# Designing a minibinder against ecotin

The target was ecotin from Strigomonadinae, possibly a single domain of it: MAYCTVDIDYAEPVEGNKRIIFALDPFDPSFEAAHCRLQLIPGRMVELARADASSAPTLGGTVEEMLLESGPTCYFVDLAEELVMTRIALHAAADEEKVRHFVPLADAPVFRYNSRFPVVVYLPEDAELRYSVWTSGGEMTAQEE

The starting binder was: SRFLRRVNLDGFVLFFFFNTDDEDDENGYYILLIIDENGRLYQFRLSREEFREAEDAIEALQQ

Predicted structure:
Amino acid sequence: MAYCTVDIDYAEPVEGNKRIIFALDPFDPSFEAAHCRLQLIPGRMVELARADASSAPTLGGTVEEMLLESGPTCYFVDLAEELVMTRIALHAAADEEKVRHFVPLADAPVFRYNSRFPVVVYLPEDAELRYSVWTSGGEMTAQEE
Amino acid sequence: SRFLRRVNLDGFVLFFFFNTDDEDDENGYYILLIIDENGRLYQFRLSREEFREAEDAIEALQQ
């Protein structure tokens, strides 16, 4: 068999990072452009006391979108190692079993929805990527006086 | 590159594009991207004949 197996056109992740690739569910193209958005929610699973998890801690960092000349859009995630949380009651934390809790990037960003290209995300090896799809119900005209 | 088509096939997602470096589309080529069930991405450059064969094969499988 005389064919060349071609791996992906995208760069390999740098040391300490991994690459996640997925496809979005397709909708009509005009509906996607006008009414659909993709929110990328990178984060880390962390063991926390239930009270700390309830305070909704977050991670600092960024998601950078890059348009590649040779391929679809790529996303580059940077996550801080330290959590942003408020500790209100140390006694409550000492009395509770720890739970595994997903600590997301603060103000996780929203991007255009385009199912015509794969979504390619580079992130730290110890991170988890979640995402949400947002749709609008349509436009309304604000009432004027 | 210009998006042509997307096909779902037994847990694989296939994307077809047409790409050209100049104004003349006759000098362009086709790109096939495949996402497998494990999230791996493969890229193939296709001639016009290879693209037509791929489309025919997909239609046959979707019967």
């Amino acid at each position: 068999m005389a064919y060349c197996t071609v791996d992906i056109d995208y760069a390999e992740p740098v040391e300490g990072n991994k690459r996640i690739i997925f496809a979005l569910d397709p909708f009509d193209p005009s509906f996607e452009a006008a009414h659909c958005r993709l929110q990328l929610i990178p984060g880390r699973m962390v063991e926390l006391a239930r009270a700390d998890a309830s305070s909704a801690p977050t991670l600092g960092g960024t998601v950078e979108e890059m348009l590649l000349e040779s391929g679809p859009t790529c996303y580059f995630v940077d996550l801080a190692e330290e959590l942003v949380m408020t500790r209100i009651a140390l006694h409550a934390a000492a009395d509770e079993e720890k739970v595994r809790h997903f600590v997301p990037l603060a103000d996780a960003p929203v991007f255009r929805y385009n199912s015509r290209f794969p979504v390619v995300v580079y992130l730290p090896e110890d991170a988890e990527l979640r995402y949400s799809v947002w749709t609008s119900g349509g436009e309304m005209t604000a009432q004027e006086e | 590159s210009r998006f042509l088509r997307r096909v779902n096939l037994d847990g694989f997602v296939l994307f077809f594009f047409f790409n050209t470096d100049d104004e003349d589309d006759e000098n362009g080529y086709y790109i096939l991207l495949i996402i497998d069930e494990n999230g791996r991405l493969y890229q193939f450059r296709l001639s016009r004949e290879e693209f037509r064969e791929a489309e025919d094969a997909i239609e046959a499988l979707q019967q």

Every structure and outcome here was computed, and none was measured.

## Step 1: Leu33Glu

Our first mutation, Leu33Glu, was predicted to be harmless. From the binder's third strand, leucine had rested against the target's Pro118, whereas glutamate hydrogen-bonded to the target's Tyr10. Perhaps the trade was even. We kept the starting design.

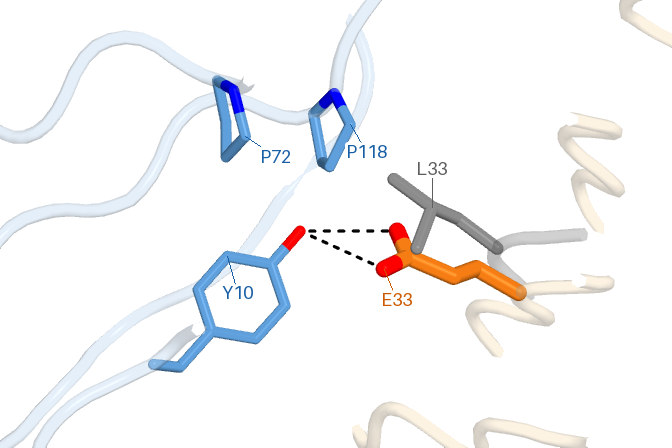
Leu33Glu near the target's Tyr10 and Pro118, with the old side chain gray, the new one orange and target residues blue. The close-ups each come from a single predicted structure, whose polar contacts are dashed; the text goes by what most predictions agree on, which may be fewer bonds.

## Step 2: Leu41Arg

With Leu41Arg, predicted binding was weaker. This fourth-strand leucine had touched the target's Ile8, Tyr10 and Ile21, and the variant gave no reliable complex. A long, charged side chain probably suited that greasy patch poorly, so leucine stayed.

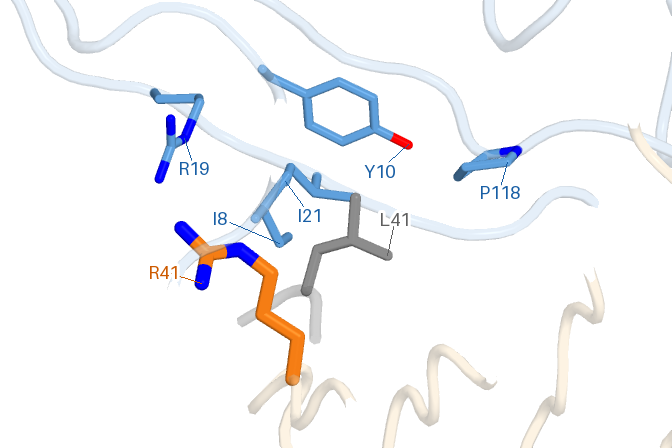
Leu41Arg with the target's Ile8, Tyr10 and Ile21.

## Step 3: Arg6Phe

Arg6Phe, in the first strand, was predicted to be harmful. Arginine had hydrogen-bonded to the target's backbone at Leu24 and Ser115 and leaned on its Pro26. A phenyl ring cannot donate those bonds, which may explain why the placement became uncertain. We retained arginine.

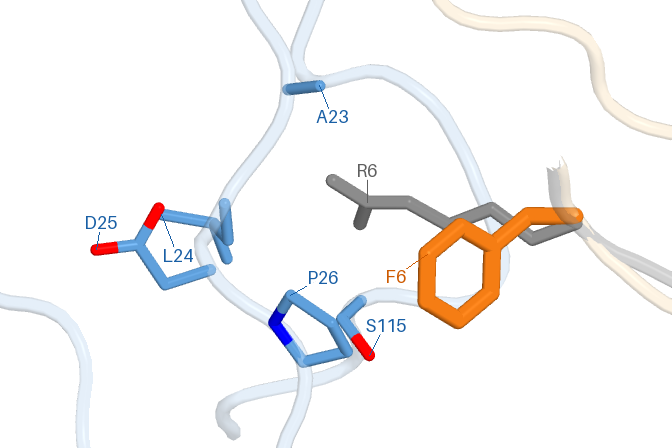
Arg6Phe, overlaid on the earlier pose, with the target's Leu24, Pro26 and Ser115.

## Step 4: Ser1Lys

Ser1Lys was predicted to be helpful and became the running best. At the binder's tip, serine had lacked a lasting partner, while the longer lysine reached the target's Ser70. Binder Phe15 and Phe44 also picked up the target's Ala23 and Tyr3, respectively, but they had done that in step 1 without net benefit.

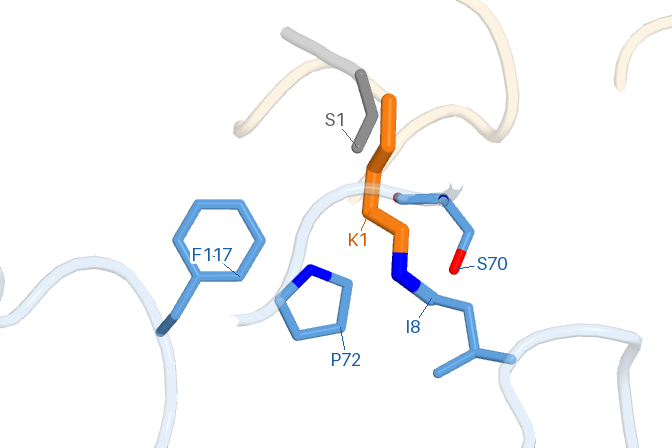
Ser1Lys near the target's Ile8, Ser70 and Pro72.

## Step 5: Phe15Trp

Predicted binding weakened with Phe15Trp. From the second strand, phenylalanine had fitted against the target's Ala23, Arg116, Phe117 and Pro118. The variant could not be placed reliably, perhaps because these surroundings did not accommodate the larger ring. We set it aside.

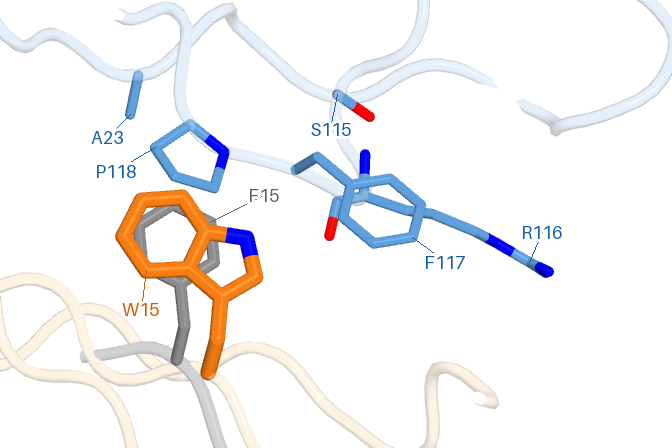
Phe15Trp with the target's Ala23 and Ser115 through Pro118.

## Step 6: Phe17Tyr

Further along that strand, Phe17Tyr was predicted to be harmless. The ring stayed against the target's Phe117, and tyrosine added a hydrogen bond to the target's Arg116 backbone. Possibly offsetting this, binder Phe15 lost the target's Ala23, and binder Ile35 lost the target's Phe22. The running best stood.

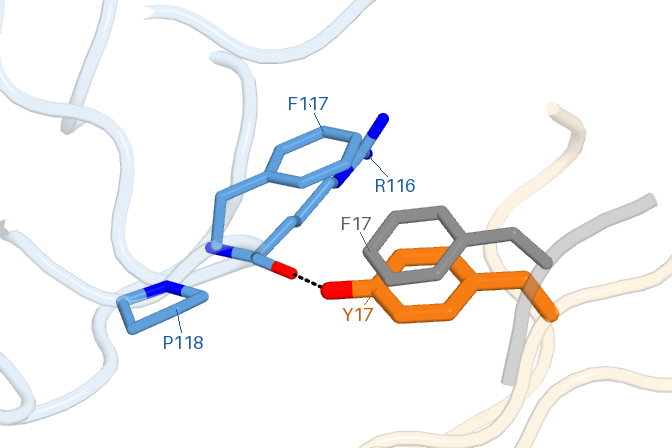
Phe17Tyr with the target's Arg116, Phe117 and Pro118.

## Step 7: Phe15Leu

Phe15Leu made predicted binding much weaker and was dropped. No dependable pose emerged. Leucine is hydrophobic too, so greasiness alone seemed unable to replace a flat ring against the target's Arg116 through Pro118.

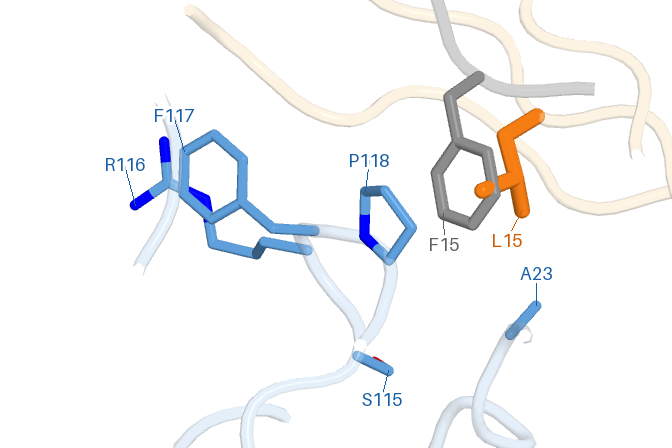
Phe15Leu with the target's Ala23 and Ser115 through Pro118.

## Step 8: Val13Trp

Val13Trp was predicted to be very harmful. The small second-strand valine had sat against the target's Ala23, and with tryptophan the arrangement was unresolved. Crowding was a plausible cause. Valine remained.

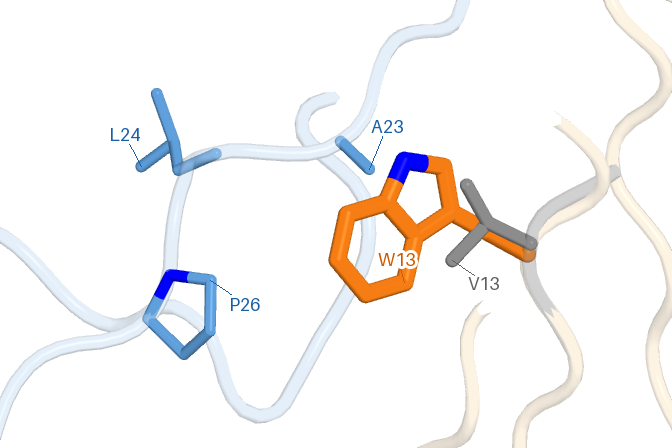
Val13Trp with the target's Ala23, Leu24 and Pro26.

## Step 9: Phe15Asn

For Phe15Asn, predicted binding was far weaker, and we kept phenylalanine. The complex was again uncertain. A short, polar amide presumably could not cover the target's Phe117 and Pro118 as the ring had.

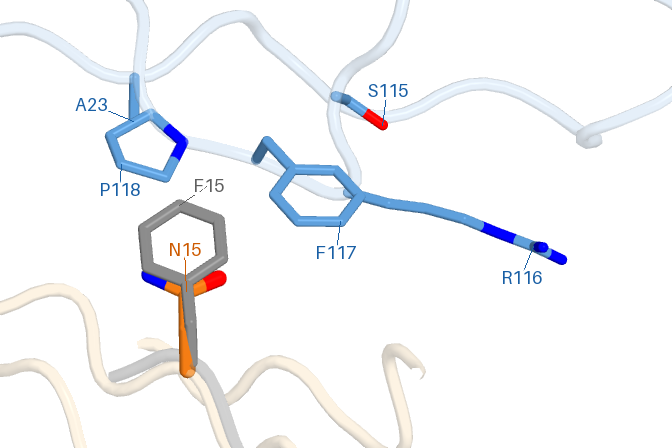
Phe15Asn, overlaid on the earlier pose, with the target's Ala23 and Ser115 through Pro118.

## Step 10: Phe15Trp + Phe17Tyr + Leu41Ala

Together, Phe15Trp + Phe17Tyr + Leu41Ala gave stronger predicted binding and became the running best. Binder Trp15 kept phenylalanine's partners and added hydrogen bonds to the target's backbone at Ser115 and Arg116. Binder Tyr17 also bonded to that Arg116 backbone. Where leucine had pressed on the target's Tyr10 and Ile21, alanine only grazed Ile8 and Ile21.

Nearby, binder Gln43 gained a backbone pairing with the target's Val6 and a hydrogen bond to its Asp9, while binder Phe44 moved from the target's Tyr3 to Thr5.

Now recall that, alone, tryptophan was predicted to be harmful and tyrosine harmless. Shrinking position 41 might have let the binder settle differently, but that mutation was never isolated, so the credit belonged to the combination.

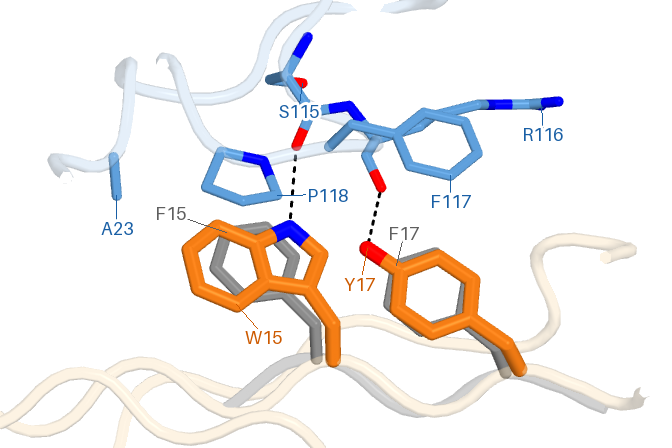
Phe15Trp and Phe17Tyr with the target's Ala23 and Ser115 through Pro118.

## Step 11: Glu50Gln

In the binder's helix, Glu50Gln was predicted to be helpful, and we carried it forward. Glutamine preserved the contact with the target's Tyr3, reached its Met1 and hydrogen-bonded to its Ala2 backbone. Unlike charged glutamate, an amide can donate a hydrogen bond, which may have secured the target's N-terminus. Binder Arg45 also gained a backbone pairing with the target's Cys4, although binder Phe44 lost touch with that cysteine.

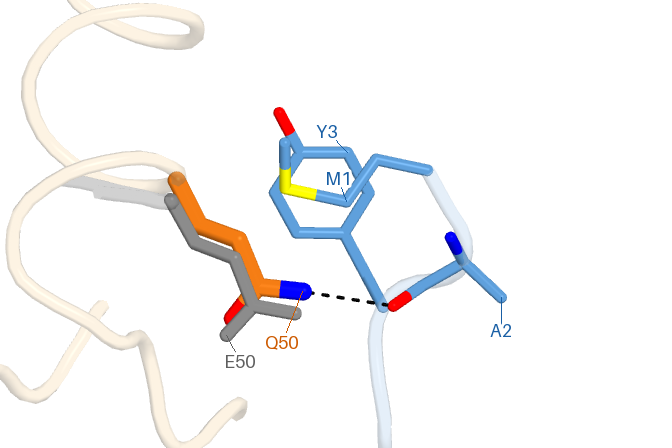
Glu50Gln with the target's Met1, Ala2 and Tyr3.

## Step 12: Lys1Gly + Trp15Tyr + Gln43Met

Lys1Gly + Trp15Tyr + Gln43Met sharply weakened predicted binding and was discarded. By then, binder Lys1 had a salt bridge to the target's Asp9, and binder Gln43 hydrogen-bonded to the same residue. Neither glycine nor methionine could supply those interactions, and tyrosine reshaped the ring facing the target's Ser115 and Arg116. With no trustworthy pose, we could not apportion the blame.

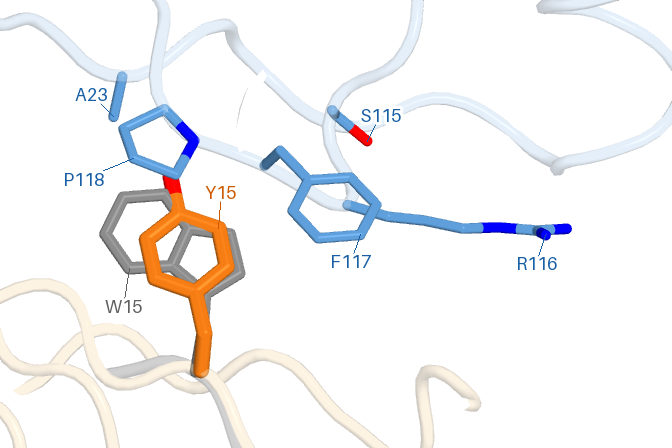
Trp15Tyr with the target's Ala23 and Ser115 through Pro118.

## Step 13: Arg45Ile

Arg45Ile, in the fourth strand, was predicted to be very harmful, so arginine stayed. The backbone bond to the target's Cys4 vanished, as did binder Gln50's bond to the target's Ala2. Why would a side chain affect a backbone bond? Perhaps isoleucine, branching close to the main chain, disturbed the alignment.

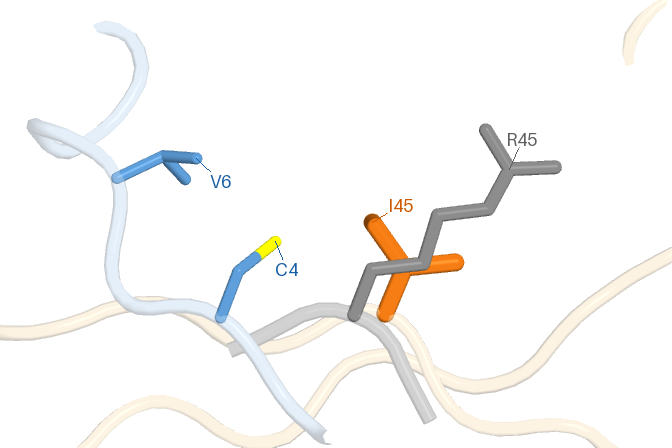
Arg45Ile with the target's Cys4 and Val6.

## Step 14: Ile35Leu

Predicted binding was stronger with Ile35Leu, our new running best. From the third strand, both side chains lay against the target's Ile21 and Phe22, so the contacts did not explain the gain. Leucine's shape may simply have fitted better.

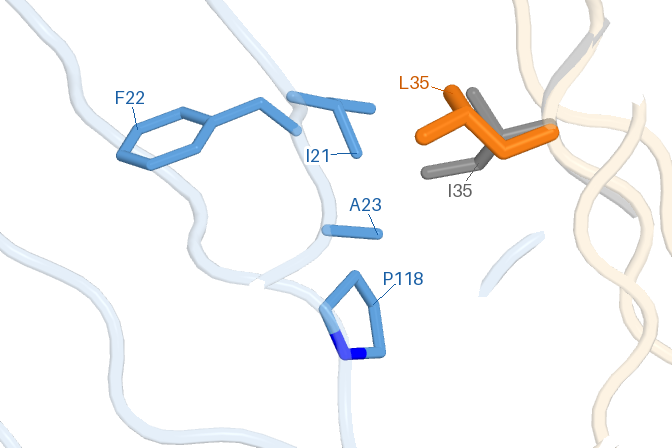
Ile35Leu with the target's Ile21, Phe22, Ala23 and Pro118.

## Step 15: Leu33Pro + Ala41Lys + Gln50Leu

Leu33Pro + Ala41Lys + Gln50Leu was predicted to be severely harmful, and we left it behind. No convincing complex formed, and each mutation was suspect. Proline could disrupt the strand facing the target's Pro118, lysine brought charge toward its Ile8, and leucine lacked the amide that had bonded to its Ala2.

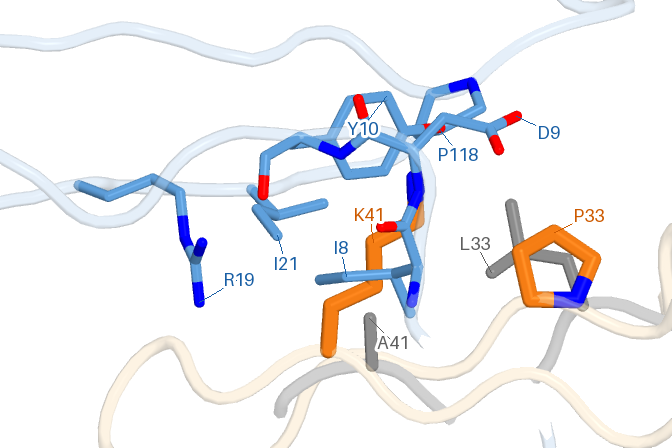
Ala41Lys and Leu33Pro, overlaid on the earlier pose, with the target's Ile8, Ile21 and Pro118.

## Step 16: Glu26Pro

Glu26Pro, in a binder loop, strengthened predicted binding and was kept. Neither residue touched the target consistently, though binder Lys1 regained a backbone bond with the target's Ser70. Proline may have stiffened the loop, but the contacts left the reason open.

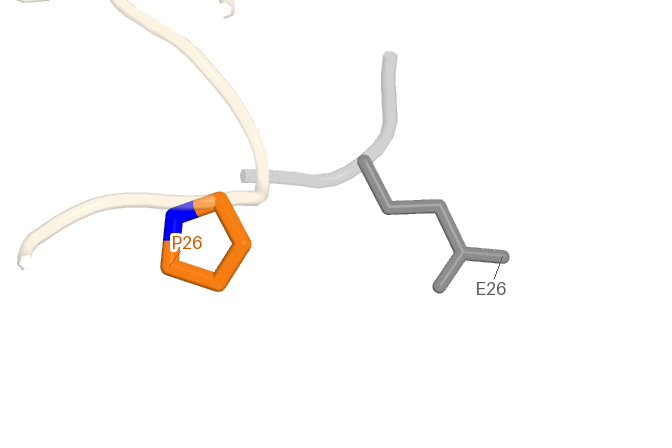
Glu26Pro, with the old binder overlaid on the new pose and no target residue close enough to draw.

## Step 17: Thr20Ser + Gly39Asn + Ala54Ile

With Thr20Ser + Gly39Asn + Ala54Ile, predicted binding was much weaker, and the running best stood. Binder Thr20, in a loop, and Ala54, in the helix, had no persistent target partners, while fourth-strand Gly39 just brushed the target's Ile21. The variant's position was uncertain. Crowding or a disturbed fold was possible, but no single cause could be identified.

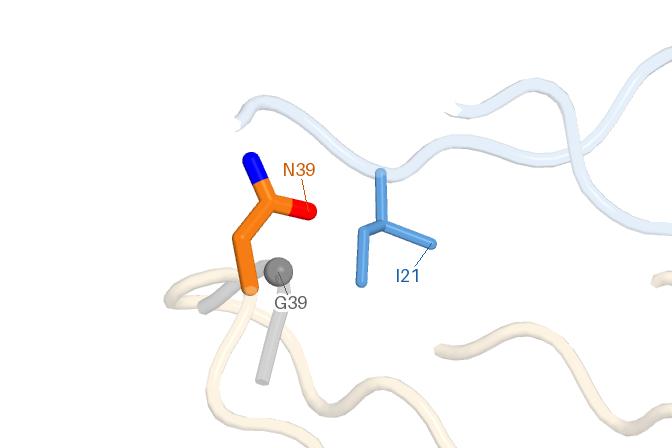
Gly39Asn, overlaid on the earlier pose, with the target's Ile21.

## What this target wants

The best design came from step 16 and carried Ser1Lys + Phe15Trp + Phe17Tyr + Glu26Pro + Ile35Leu + Leu41Ala + Glu50Gln. Its interface was modelled with confidence, and its predicted binding was far stronger than at the start.

Its sequence was: KRFLRRVNLDGFVLWFYFNTDDEDDPNGYYILLILDENGRAYQFRLSREQFREAEDAIEALQQ

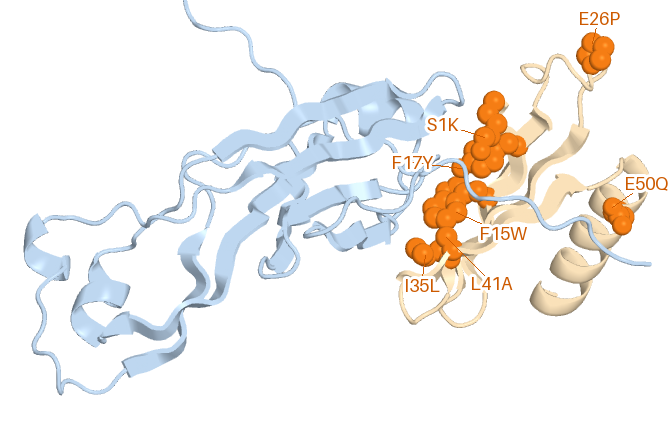
The final complex, with the target pale blue, the binder pale orange and side chains differing from the start as orange spheres.

So what did the predictions favor? Against the target's Ser115 through Pro118, they favored aromatic rings at binder positions 15 and 17, with hydrogen-bonding tryptophan and tyrosine succeeding alongside a small Ala41. Against the target's Ile21 through Ala23, they favored compact hydrophobic side chains at binder Leu35 and Val13, with binder Arg6 bonding to the backbone nearby.

Along the target's N-terminal stretch, they favored backbone pairing through binder Gln43 and Arg45, an amide at binder position 50 and a lysine at position 1 within reach of the target's Asp9. Away from the interface, they favored proline at binder position 26.

On the binder, the predictions argued against bulk at 13, losing the ring at 15, a long positive side chain at 41, phenylalanine at 6 and isoleucine at 45.